Nanobody substitutions against a cupin domain protein

The target is an (S)-ureidoglycine aminohydrolase cupin domain-containing protein from Gammaproteobacteria.

Target sequence: MNQKLTVFRELDIQPVRDLPFFEEVLEGTPHTLTSKYYHDEQQGRISGEWEASVGAWRIDYKVWEFCHVLGGRCVIELEGCAPVTLAAGDTFIIEPGAKGKWTVLEDMKKNFVILLPAS

Starting nanobody binder, numbered sequentially along the chain: QVQLVESGGGLVQAGGSLRLSCAASGISISLLIMAWYRQDPGKQRALVARISDSGRTLYDDSVKGRFTISRDNAKNTVHLQMNSLKPEDTAVYYCNAQYQFVDLHYWGQGTQVTVSS

Predicted structure:
Amino acid sequence: MNQKLTVFRELDIQPVRDLPFFEEVLEGTPHTLTSKYYHDEQQGRISGEWEASVGAWRIDYKVWEFCHVLGGRCVIELEGCAPVTLAAGDTFIIEPGAKGKWTVLEDMKKNFVILLPAS
Amino acid sequence: QVQLVESGGGLVQAGGSLRLSCAASGISISLLIMAWYRQDPGKQRALVARISDSGRTLYDDSVKGRFTISRDNAKNTVHLQMNSLKPEDTAVYYCNAQYQFVDLHYWGQGTQVTVSS
């Protein structure tokens, strides 16, 4: 069904547990939960909520992502850049080509919007 | 419009080899983590082998040393070389593609591998 307004609180979806590929994990035993509330397959747009437990993993972004931290704390350290600490209330964008490390210092939650690359 | 099409399955005697291929269209695999899963009747699909966009690989313990996953980004294909096949390798094998940490998987329709004694 093609809707023009999607209200996340009205959706009853089961979060999907994802395990970072263990060969990408750098510290701890982190896991993530994703609630994918919105997915426009034709335009390649995904949005929802994401949670992660304490740990660290390697990132190599191939997508555009907007994030709004709802709780917890993390550090994102891109190659050649100073590390950036992000906590509840912070917003940020990660662009395709970003490589580095994502460290979760306190179990965290965020809203997100992902734009997949154009075909 | 994203399609993954597997080929190379079939019937083979124990100890033999097969090479599975997965051709992708509508998406460039150079951006993707590619994988092979297997499905036994009545069970959920299980990871067999995975190769990241940078070429890092992961194998299920039961296939280590016998199976090799590889990718050819120029041809937009991924392969599974299956050597020293055993009857327990009999299953439907599925090609899978995913962006790192994105809750979205693309699947092929599967190819049957049957290993006879």

All structures and binding outcomes here are computed predictions, not measurements.

1. Do the binder substitutions arginine 50 to proline, aspartate 53 to glycine and valine 102 to proline make a weaker or stronger partner for the target? Much weaker, the prediction suggests, so the starting design remains the reference, the best so far. In its CDR2 loop, Arg50 rests on the target's Phe21 and Asp53 pairs with the target's Lys62, while Val102 in CDR3 meets the target's Val63 and Ile114. The variant cannot be placed reliably, perhaps because the substitutions alter backbone flexibility as well as removing side chains.

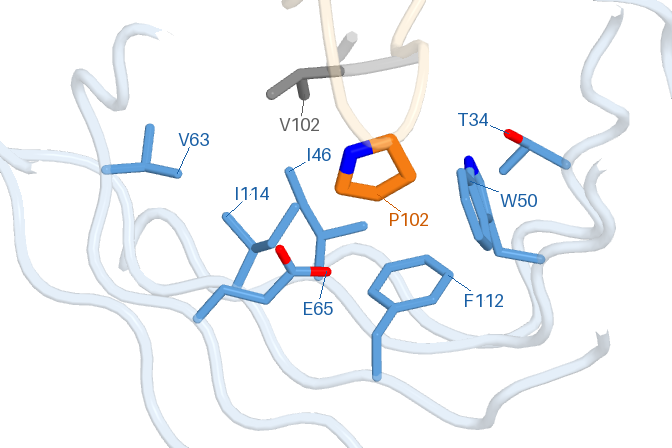
Valine 102 to proline near the target's Ile46, Val63 and Ile114, with the old side chain gray, the new one orange and target residues blue. In every panel, a dashed line is a polar contact in that particular model; the text follows the consensus of the predictions, so the two can differ.

2. Is it true that arginine 56 to glycine, leucine 58 to asparagine and aspartate 103 to leucine would leave binding unaffected? Yes, essentially, as modelled, and the reference stays. Gly56 gives up a salt bridge to the target's Glu24, and Asn58 only grazes the target's Glu23. Leu103 keeps aspartate's contacts with the target's Val16, Thr34 and Lys36, the last through its backbone. Position 103 therefore seems not to need a charge.

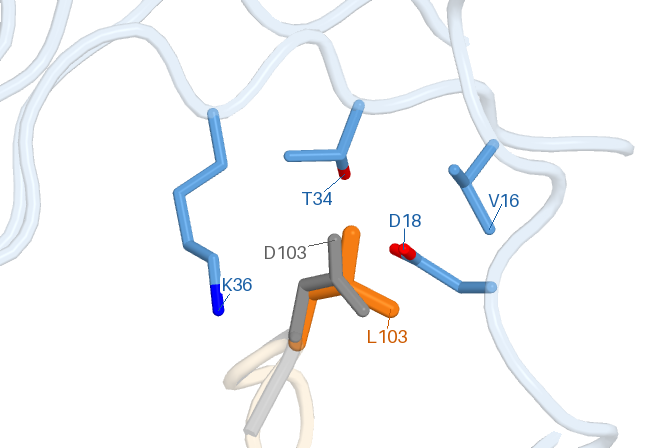
Aspartate 103 to leucine beside the target's Val16, Thr34 and Lys36.

3. Can you tell whether glycine 26 to arginine, serine 52 to alanine, phenylalanine 101 to tyrosine and leucine 104 to valine compromise binding? Yes, predicted binding is compromised. Positions 26 and 52 contribute little before or after, and Val104 still reaches the target's His39 and Ile46. Tyr101 leaves the target's Trp57 and hydrogen-bonds to the backbone of its Arg58 and Asp60. The binder's Gln100 loses its own bond to that Asp60, so the neighbours may be competing.

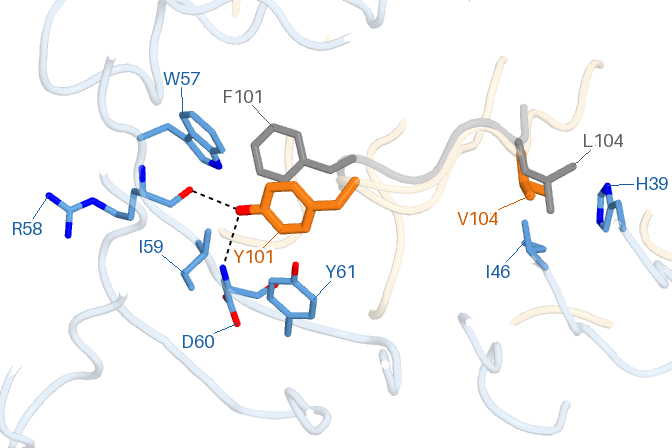
Phenylalanine 101 to tyrosine and leucine 104 to valine, with the target's His39, Ile46, Trp57 and Asp60.

4. Is the variant with phenylalanine 101 to valine, valine 102 to tyrosine and aspartate 103 to tyrosine a weaker or stronger partner? Weaker, it appears from the model. Tyr102 reaches the target's Trp50 and Phe112 and hydrogen-bonds to its Glu65 and Lys110. However, Val101 trades the target's Trp57 for Tyr61, Tyr103 loses the backbone bond to the target's Lys36, and the binder's Leu104 leaves the target's His39. Fitting the new rings may displace the rest of CDR3.

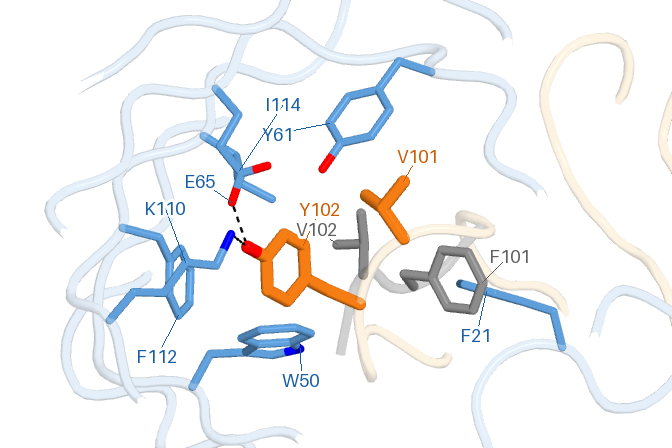
Valine 102 to tyrosine and phenylalanine 101 to valine, with the target's Trp50, Tyr61, Glu65 and Lys110.

5. Would arginine 50 to leucine, arginine 56 to lysine and leucine 104 to tryptophan leave binding unaffected? No, binding is predicted to drop. Leu50 shifts from the target's Phe21 to Leu19 and Phe22, and Lys56, though still positive, loses the salt bridge to the target's Glu24. Trp104 extends to the target's Glu41 and Leu116, but this wider coverage apparently cannot offset losses that include the binder's Gln100 bond to the target's Asp60.

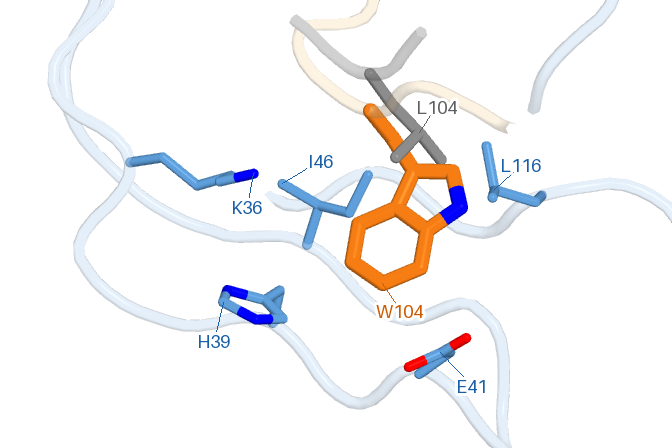
Leucine 104 to tryptophan among the target's His39, Glu41, Ile46 and Leu116.

6. Do threonine 57 to leucine, tyrosine 99 to glycine and leucine 104 to valine compromise binding? Yes, severely, according to the prediction, which finds no dependable arrangement. The binder's Thr57 is peripheral and Leu104 meets the target's His39 and Ile46, while Tyr99 covers the target's Lys62, Val63, Leu116 and Pro117. Stripping the ring from that largely nonpolar patch is a plausible cause, though it is not tested alone.

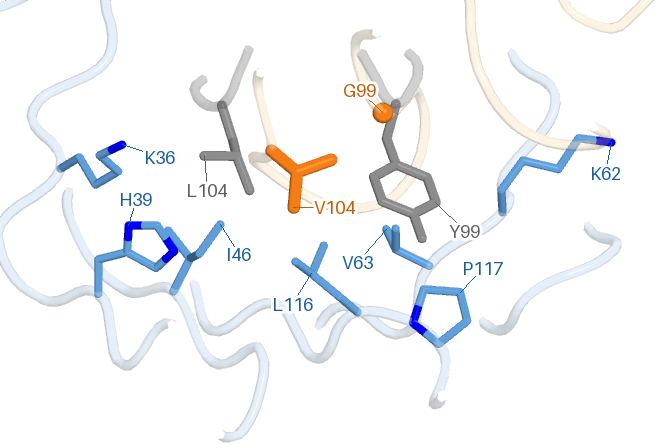
Tyrosine 99 to glycine and leucine 104 to valine, laid onto the reference's pose near the target's His39, Val63, Leu116 and Pro117.

7. Do glycine 26 to tyrosine, arginine 50 to lysine, aspartate 53 to glutamate and phenylalanine 101 to glutamine give a weaker or stronger partner? Weaker, as computed. Tyr26 stays at the margin, Lys50 adds contact with the target's Phe22, and the longer Glu53 loses the salt bridge to the target's Lys62. Gln101 replaces contact with the target's Trp57 by hydrogen bonds to the backbone of its Asp60 and Lys62. Those bonds look useful, but the other substitutions may mask their value.

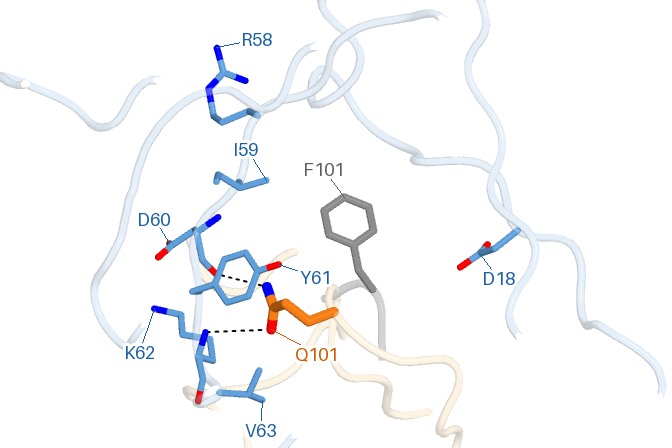
Phenylalanine 101 to glutamine beside the target's Asp60, Tyr61, Lys62 and Val63.

8. Is it true that aspartate 53 to leucine, tyrosine 99 to tryptophan and phenylalanine 101 to glutamine would leave binding unaffected? No, predicted binding rises, and all three enter the new reference. Leu53 lies against the target's Asp60 and Lys62, giving up a salt bridge but also ending the likely repulsion from that Asp60. Trp99 covers tyrosine's patch with a larger ring. Gln101 again bonds to the backbone of the target's Asp60 and touches its Tyr61 and Val63. The credit belongs to the combination.

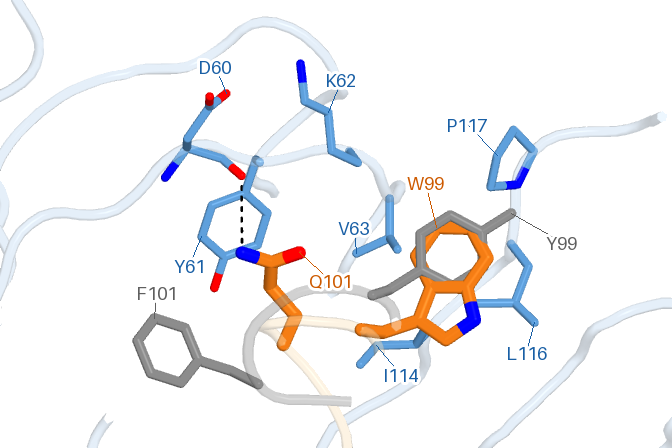
Tyrosine 99 to tryptophan and phenylalanine 101 to glutamine, with the target's Asp60, Val63, Leu116 and Pro117.

9. Can you tell whether leucine 58 to phenylalanine, leucine 104 to tyrosine and tyrosine 106 to glycine compromise binding? Yes, the predicted loss is large. Phe58 and Tyr104 keep the existing contacts with the target's Phe22 and His39 respectively, and Gly106 forfeits only a faint touch on the target's Leu116. These local changes hardly explain the drop. Elsewhere, the binder's Ser52, Ser54 and Arg56 lose interactions with the target's Glu24, suggesting that CDR2 sits differently.

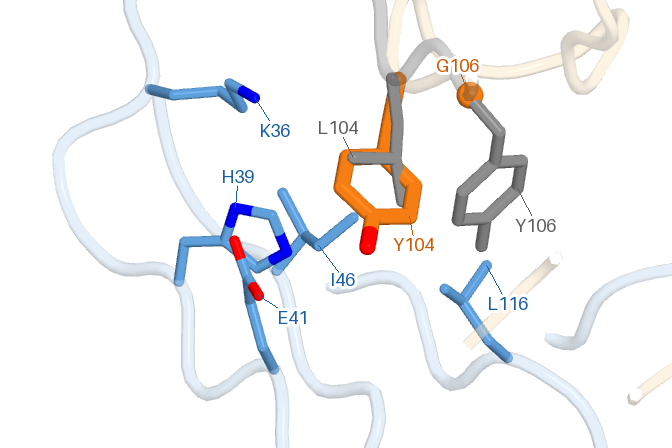
Leucine 104 to tyrosine and tyrosine 106 to glycine, near the target's His39 and Leu116.

10. Is the variant with leucine 31 to alanine, isoleucine 33 to leucine, serine 54 to lysine and threonine 57 to glycine weaker or stronger? Far weaker, the model indicates. In CDR1, Ala31 still meets the target's Lys62, but Leu33 loses the target's Phe21. Gly57 drops a marginal contact. Lys54 exchanges a hydrogen bond with the target's Glu24 for a place near the target's Arg58, where like charges probably repel.

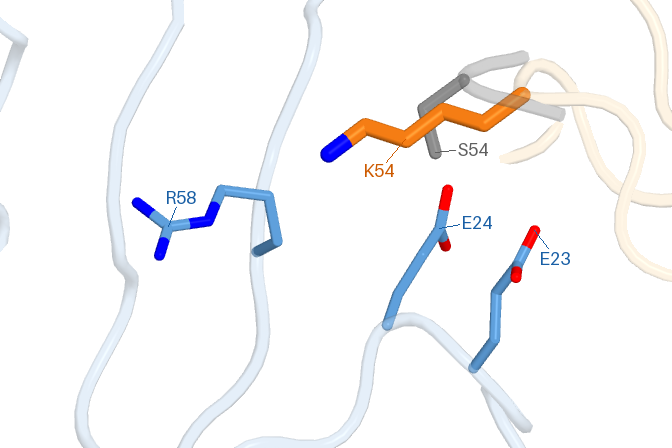
Serine 54 to lysine near the target's Glu23, Glu24 and Arg58.

11. Would arginine 56 to histidine and tryptophan 99 to leucine leave binding unaffected? No, modelled binding falls sharply, and the nanobody shifts on the target. His56 touches the target's Glu24 without a salt bridge. Leu99 keeps the target's Leu116 but lets go of its Lys62, Val63 and Pro117. Since the variant in step 2 tolerates losing Arg56, the missing ring at 99 is the likelier cause.

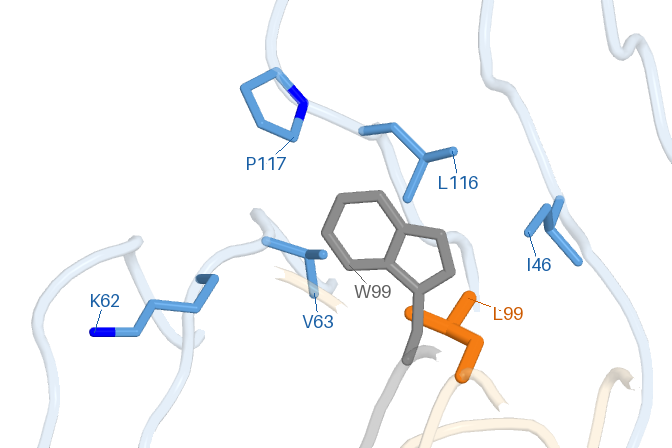
Tryptophan 99 to leucine beside the target's Lys62, Val63, Leu116 and Pro117.

12. Do serine 54 to asparagine and glutamine 100 to threonine compromise binding? Yes, by prediction they do. Asn54 loses serine's hydrogen bond to the target's Glu24, and the binder's Ser52 also detaches from that residue. The shorter Thr100 no longer bonds to the backbone of the target's Arg58 and Asp60, and merely brushes the surface. Polar contacts disappear from both loops with little to replace them.

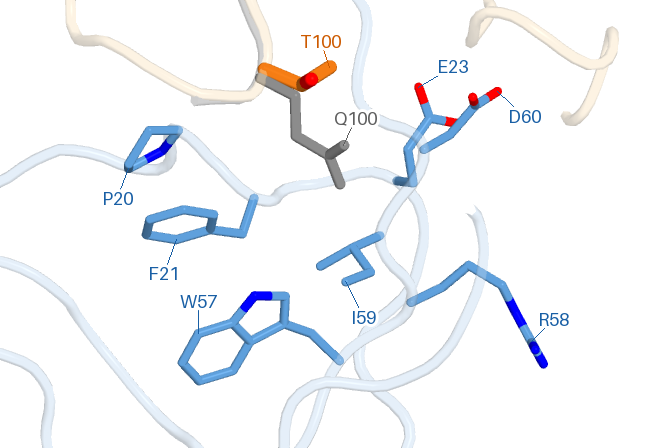
Glutamine 100 to threonine near the target's Phe21, Arg58 and Asp60.

13. Do serine 52 to threonine, leucine 53 to threonine, glutamine 100 to serine and glutamine 101 to histidine make a weaker or stronger partner? Weaker, the calculation suggests. Both threonines hydrogen-bond to the target's Glu23, but the binder's Arg50 loses its salt bridge there, and Ser54 loses the target's Glu24. His101 retains the bond to the backbone of the target's Asp60, while Ser100 gives up glutamine's backbone contacts. With so many exchanges, no single cause stands out.

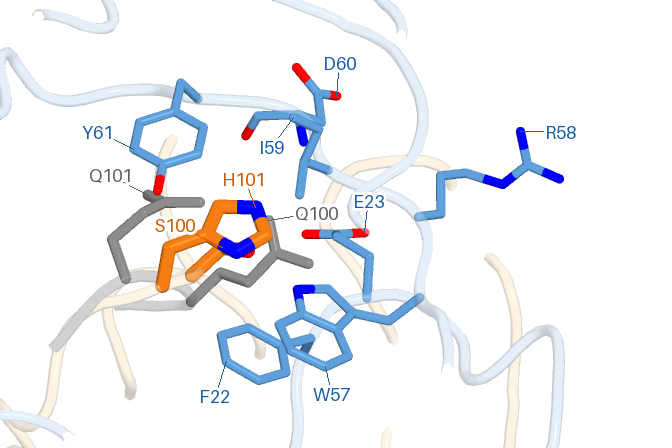
Glutamine 101 to histidine and glutamine 100 to serine, with the target's Glu23, Ile59, Asp60 and Tyr61.

14. Is it true that isoleucine 29 to valine, serine 54 to methionine, glutamine 98 to arginine and valine 102 to isoleucine would leave binding unaffected? No, binding is expected to rise, and the reference takes all four. Position 29 stays off the interface. Met54 swaps a hydrogen bond for uncharged contact along the target's Glu24 and Arg58. Arg98 turns a glancing touch on the target's Phe21 into firm contact and forms a salt bridge with its Asp18. Ile102 adds the target's Phe112 to its Ile46 and Ile114 contacts, plausibly filling that hydrophobic site better.

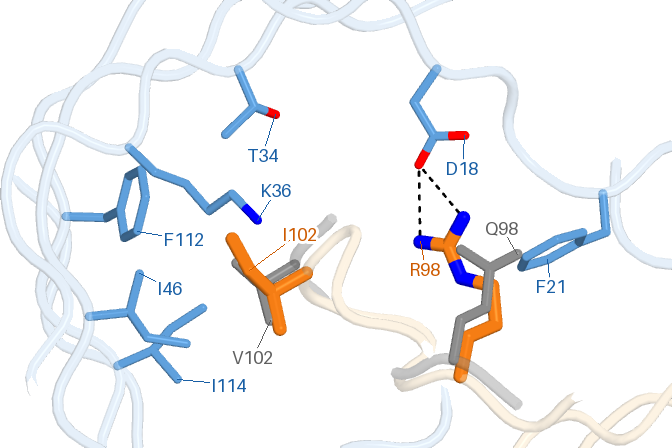
Valine 102 to isoleucine and glutamine 98 to arginine, with the target's Asp18, Phe21, Phe112 and Ile114.

15. Can you tell whether arginine 50 to isoleucine, arginine 98 to tryptophan, glutamine 101 to tryptophan and leucine 104 to asparagine compromise binding? Yes, predicted binding suffers greatly, and no convincing complex emerges. The binder's Arg50 and Arg98 pair with the target's Glu23 and Asp18 in the reference, and their neutral replacements cannot. Trp101 also lacks glutamine's amide, and Asn104 offers the target's His39 less nonpolar surface. Any of these could contribute.

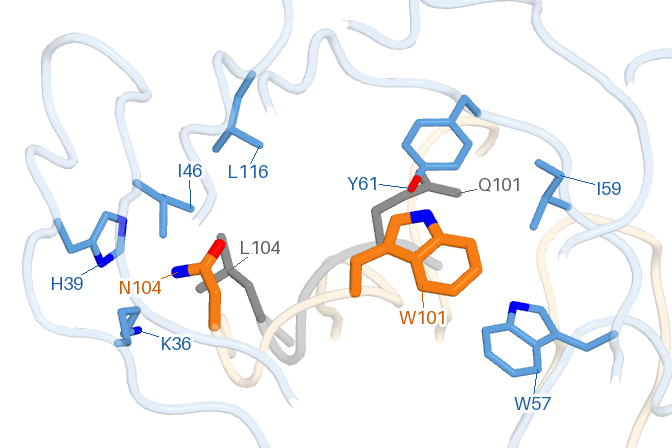
Glutamine 101 to tryptophan and leucine 104 to asparagine, near the target's His39, Ile46 and Tyr61.

16. Is the variant with arginine 50 to methionine, arginine 98 to phenylalanine and aspartate 103 to asparagine weaker or stronger? Much weaker in the prediction, again without a settled placement. Asn103 should relieve the charge clash between the binder's Asp103 and the target's Asp18. However, the arginines disappear together as in step 15, which suggests that at least one matters on this acidic stretch of the target.

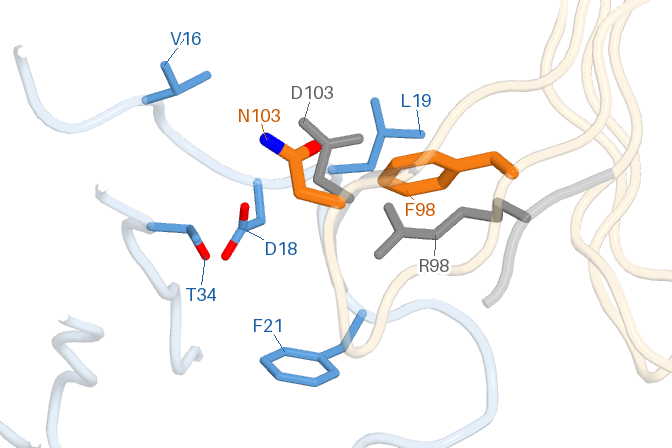
Aspartate 103 to asparagine and arginine 98 to phenylalanine, near the target's Val16, Asp18 and Phe21.

17. Would glutamine 100 to serine and aspartate 103 to proline leave binding unaffected? No, computed binding rises, and both pass into the reference. Pro103 loses the backbone bond to the target's Lys36, but settles against its Val16 and Thr34 and removes the negative charge near its Asp18. Ser100 surrenders the bonds to the target's Arg58 and Asp60, so these seem dispensable here. CDR2 also adjusts, with the binder's Ser52 now hydrogen-bonding to the target's Glu23 and Arg50 losing its salt bridge.

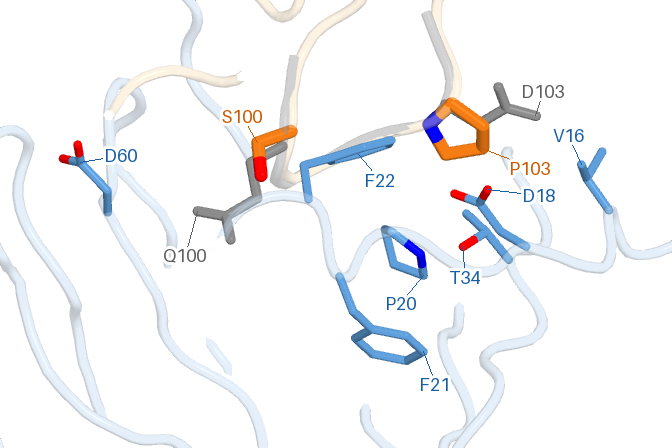
Aspartate 103 to proline and glutamine 100 to serine, with the target's Val16, Asp18, Phe22 and Thr34.

18. Do serine 30 to threonine, isoleucine 33 to glutamine, arginine 50 to lysine and proline 103 to histidine compromise binding? Yes, heavily, as predicted. Thr30 stays marginal and Lys50 keeps the target's Phe22, but Gln33 moves from that ring to the target's Phe21. His103 regains the backbone bond to the target's Lys36 while losing its Thr34. The binder's Ser52 and Met54 lose contacts with the target's Glu23, so a loosened CDR2 may share the blame.

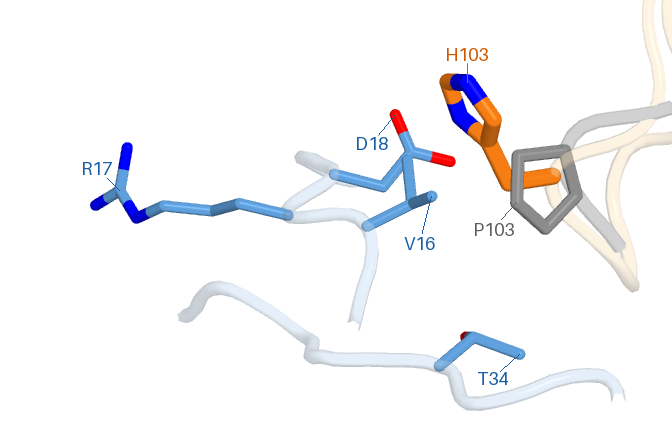
Proline 103 to histidine beside the target's Val16, Asp18 and Thr34.

The best design overall comes from step 17, combines the substitutions of steps 8, 14 and 17, and is predicted to bind far better than the start.

Final sequence: QVQLVESGGGLVQAGGSLRLSCAASGISVSLLIMAWYRQDPGKQRALVARISLMGRTLYDDSVKGRFTISRDNAKNTVHLQMNSLKPEDTAVYYCNARWSQIPLHYWGQGTQVTVSS

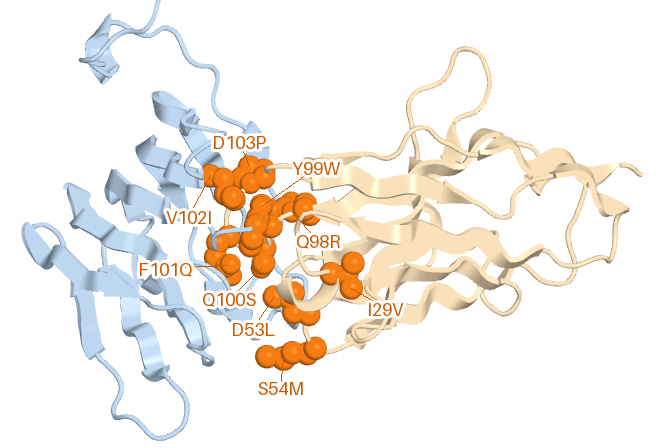
The whole final complex, with the target pale blue, the binder pale orange and side chains that differ from the start as orange spheres.

The predictions favor an interface led by CDR3, although no substitution is tested alone. The binder's position 99 wants a broad aromatic ring over the target's Val63, Leu116 and Pro117, and 98 an arginine facing the target's Asp18. Glutamine at 101 suits the backbone of the target's Asp60 and Lys62. Compact nonpolar side chains suit the next positions: isoleucine at 102 against the target's Ile46, Phe112 and Ile114, proline at 103 against its Val16 and Thr34, and leucine at 104 against its His39.

In the other loops, the predictions favor keeping the binder's Ile33 and Arg50 against the target's Phe22, and Ser52 hydrogen-bonded to the target's Glu23. Uncharged leucine and methionine at 53 and 54 suit the mixed charges of the target's Arg58, Asp60 and Lys62. They argue against shrinking position 99, replacing Arg50 and Arg98 together, putting lysine at 54, or crowding 102 to 104 with aromatic rings. A new contact seems worthwhile only if the rest of the interface stays seated.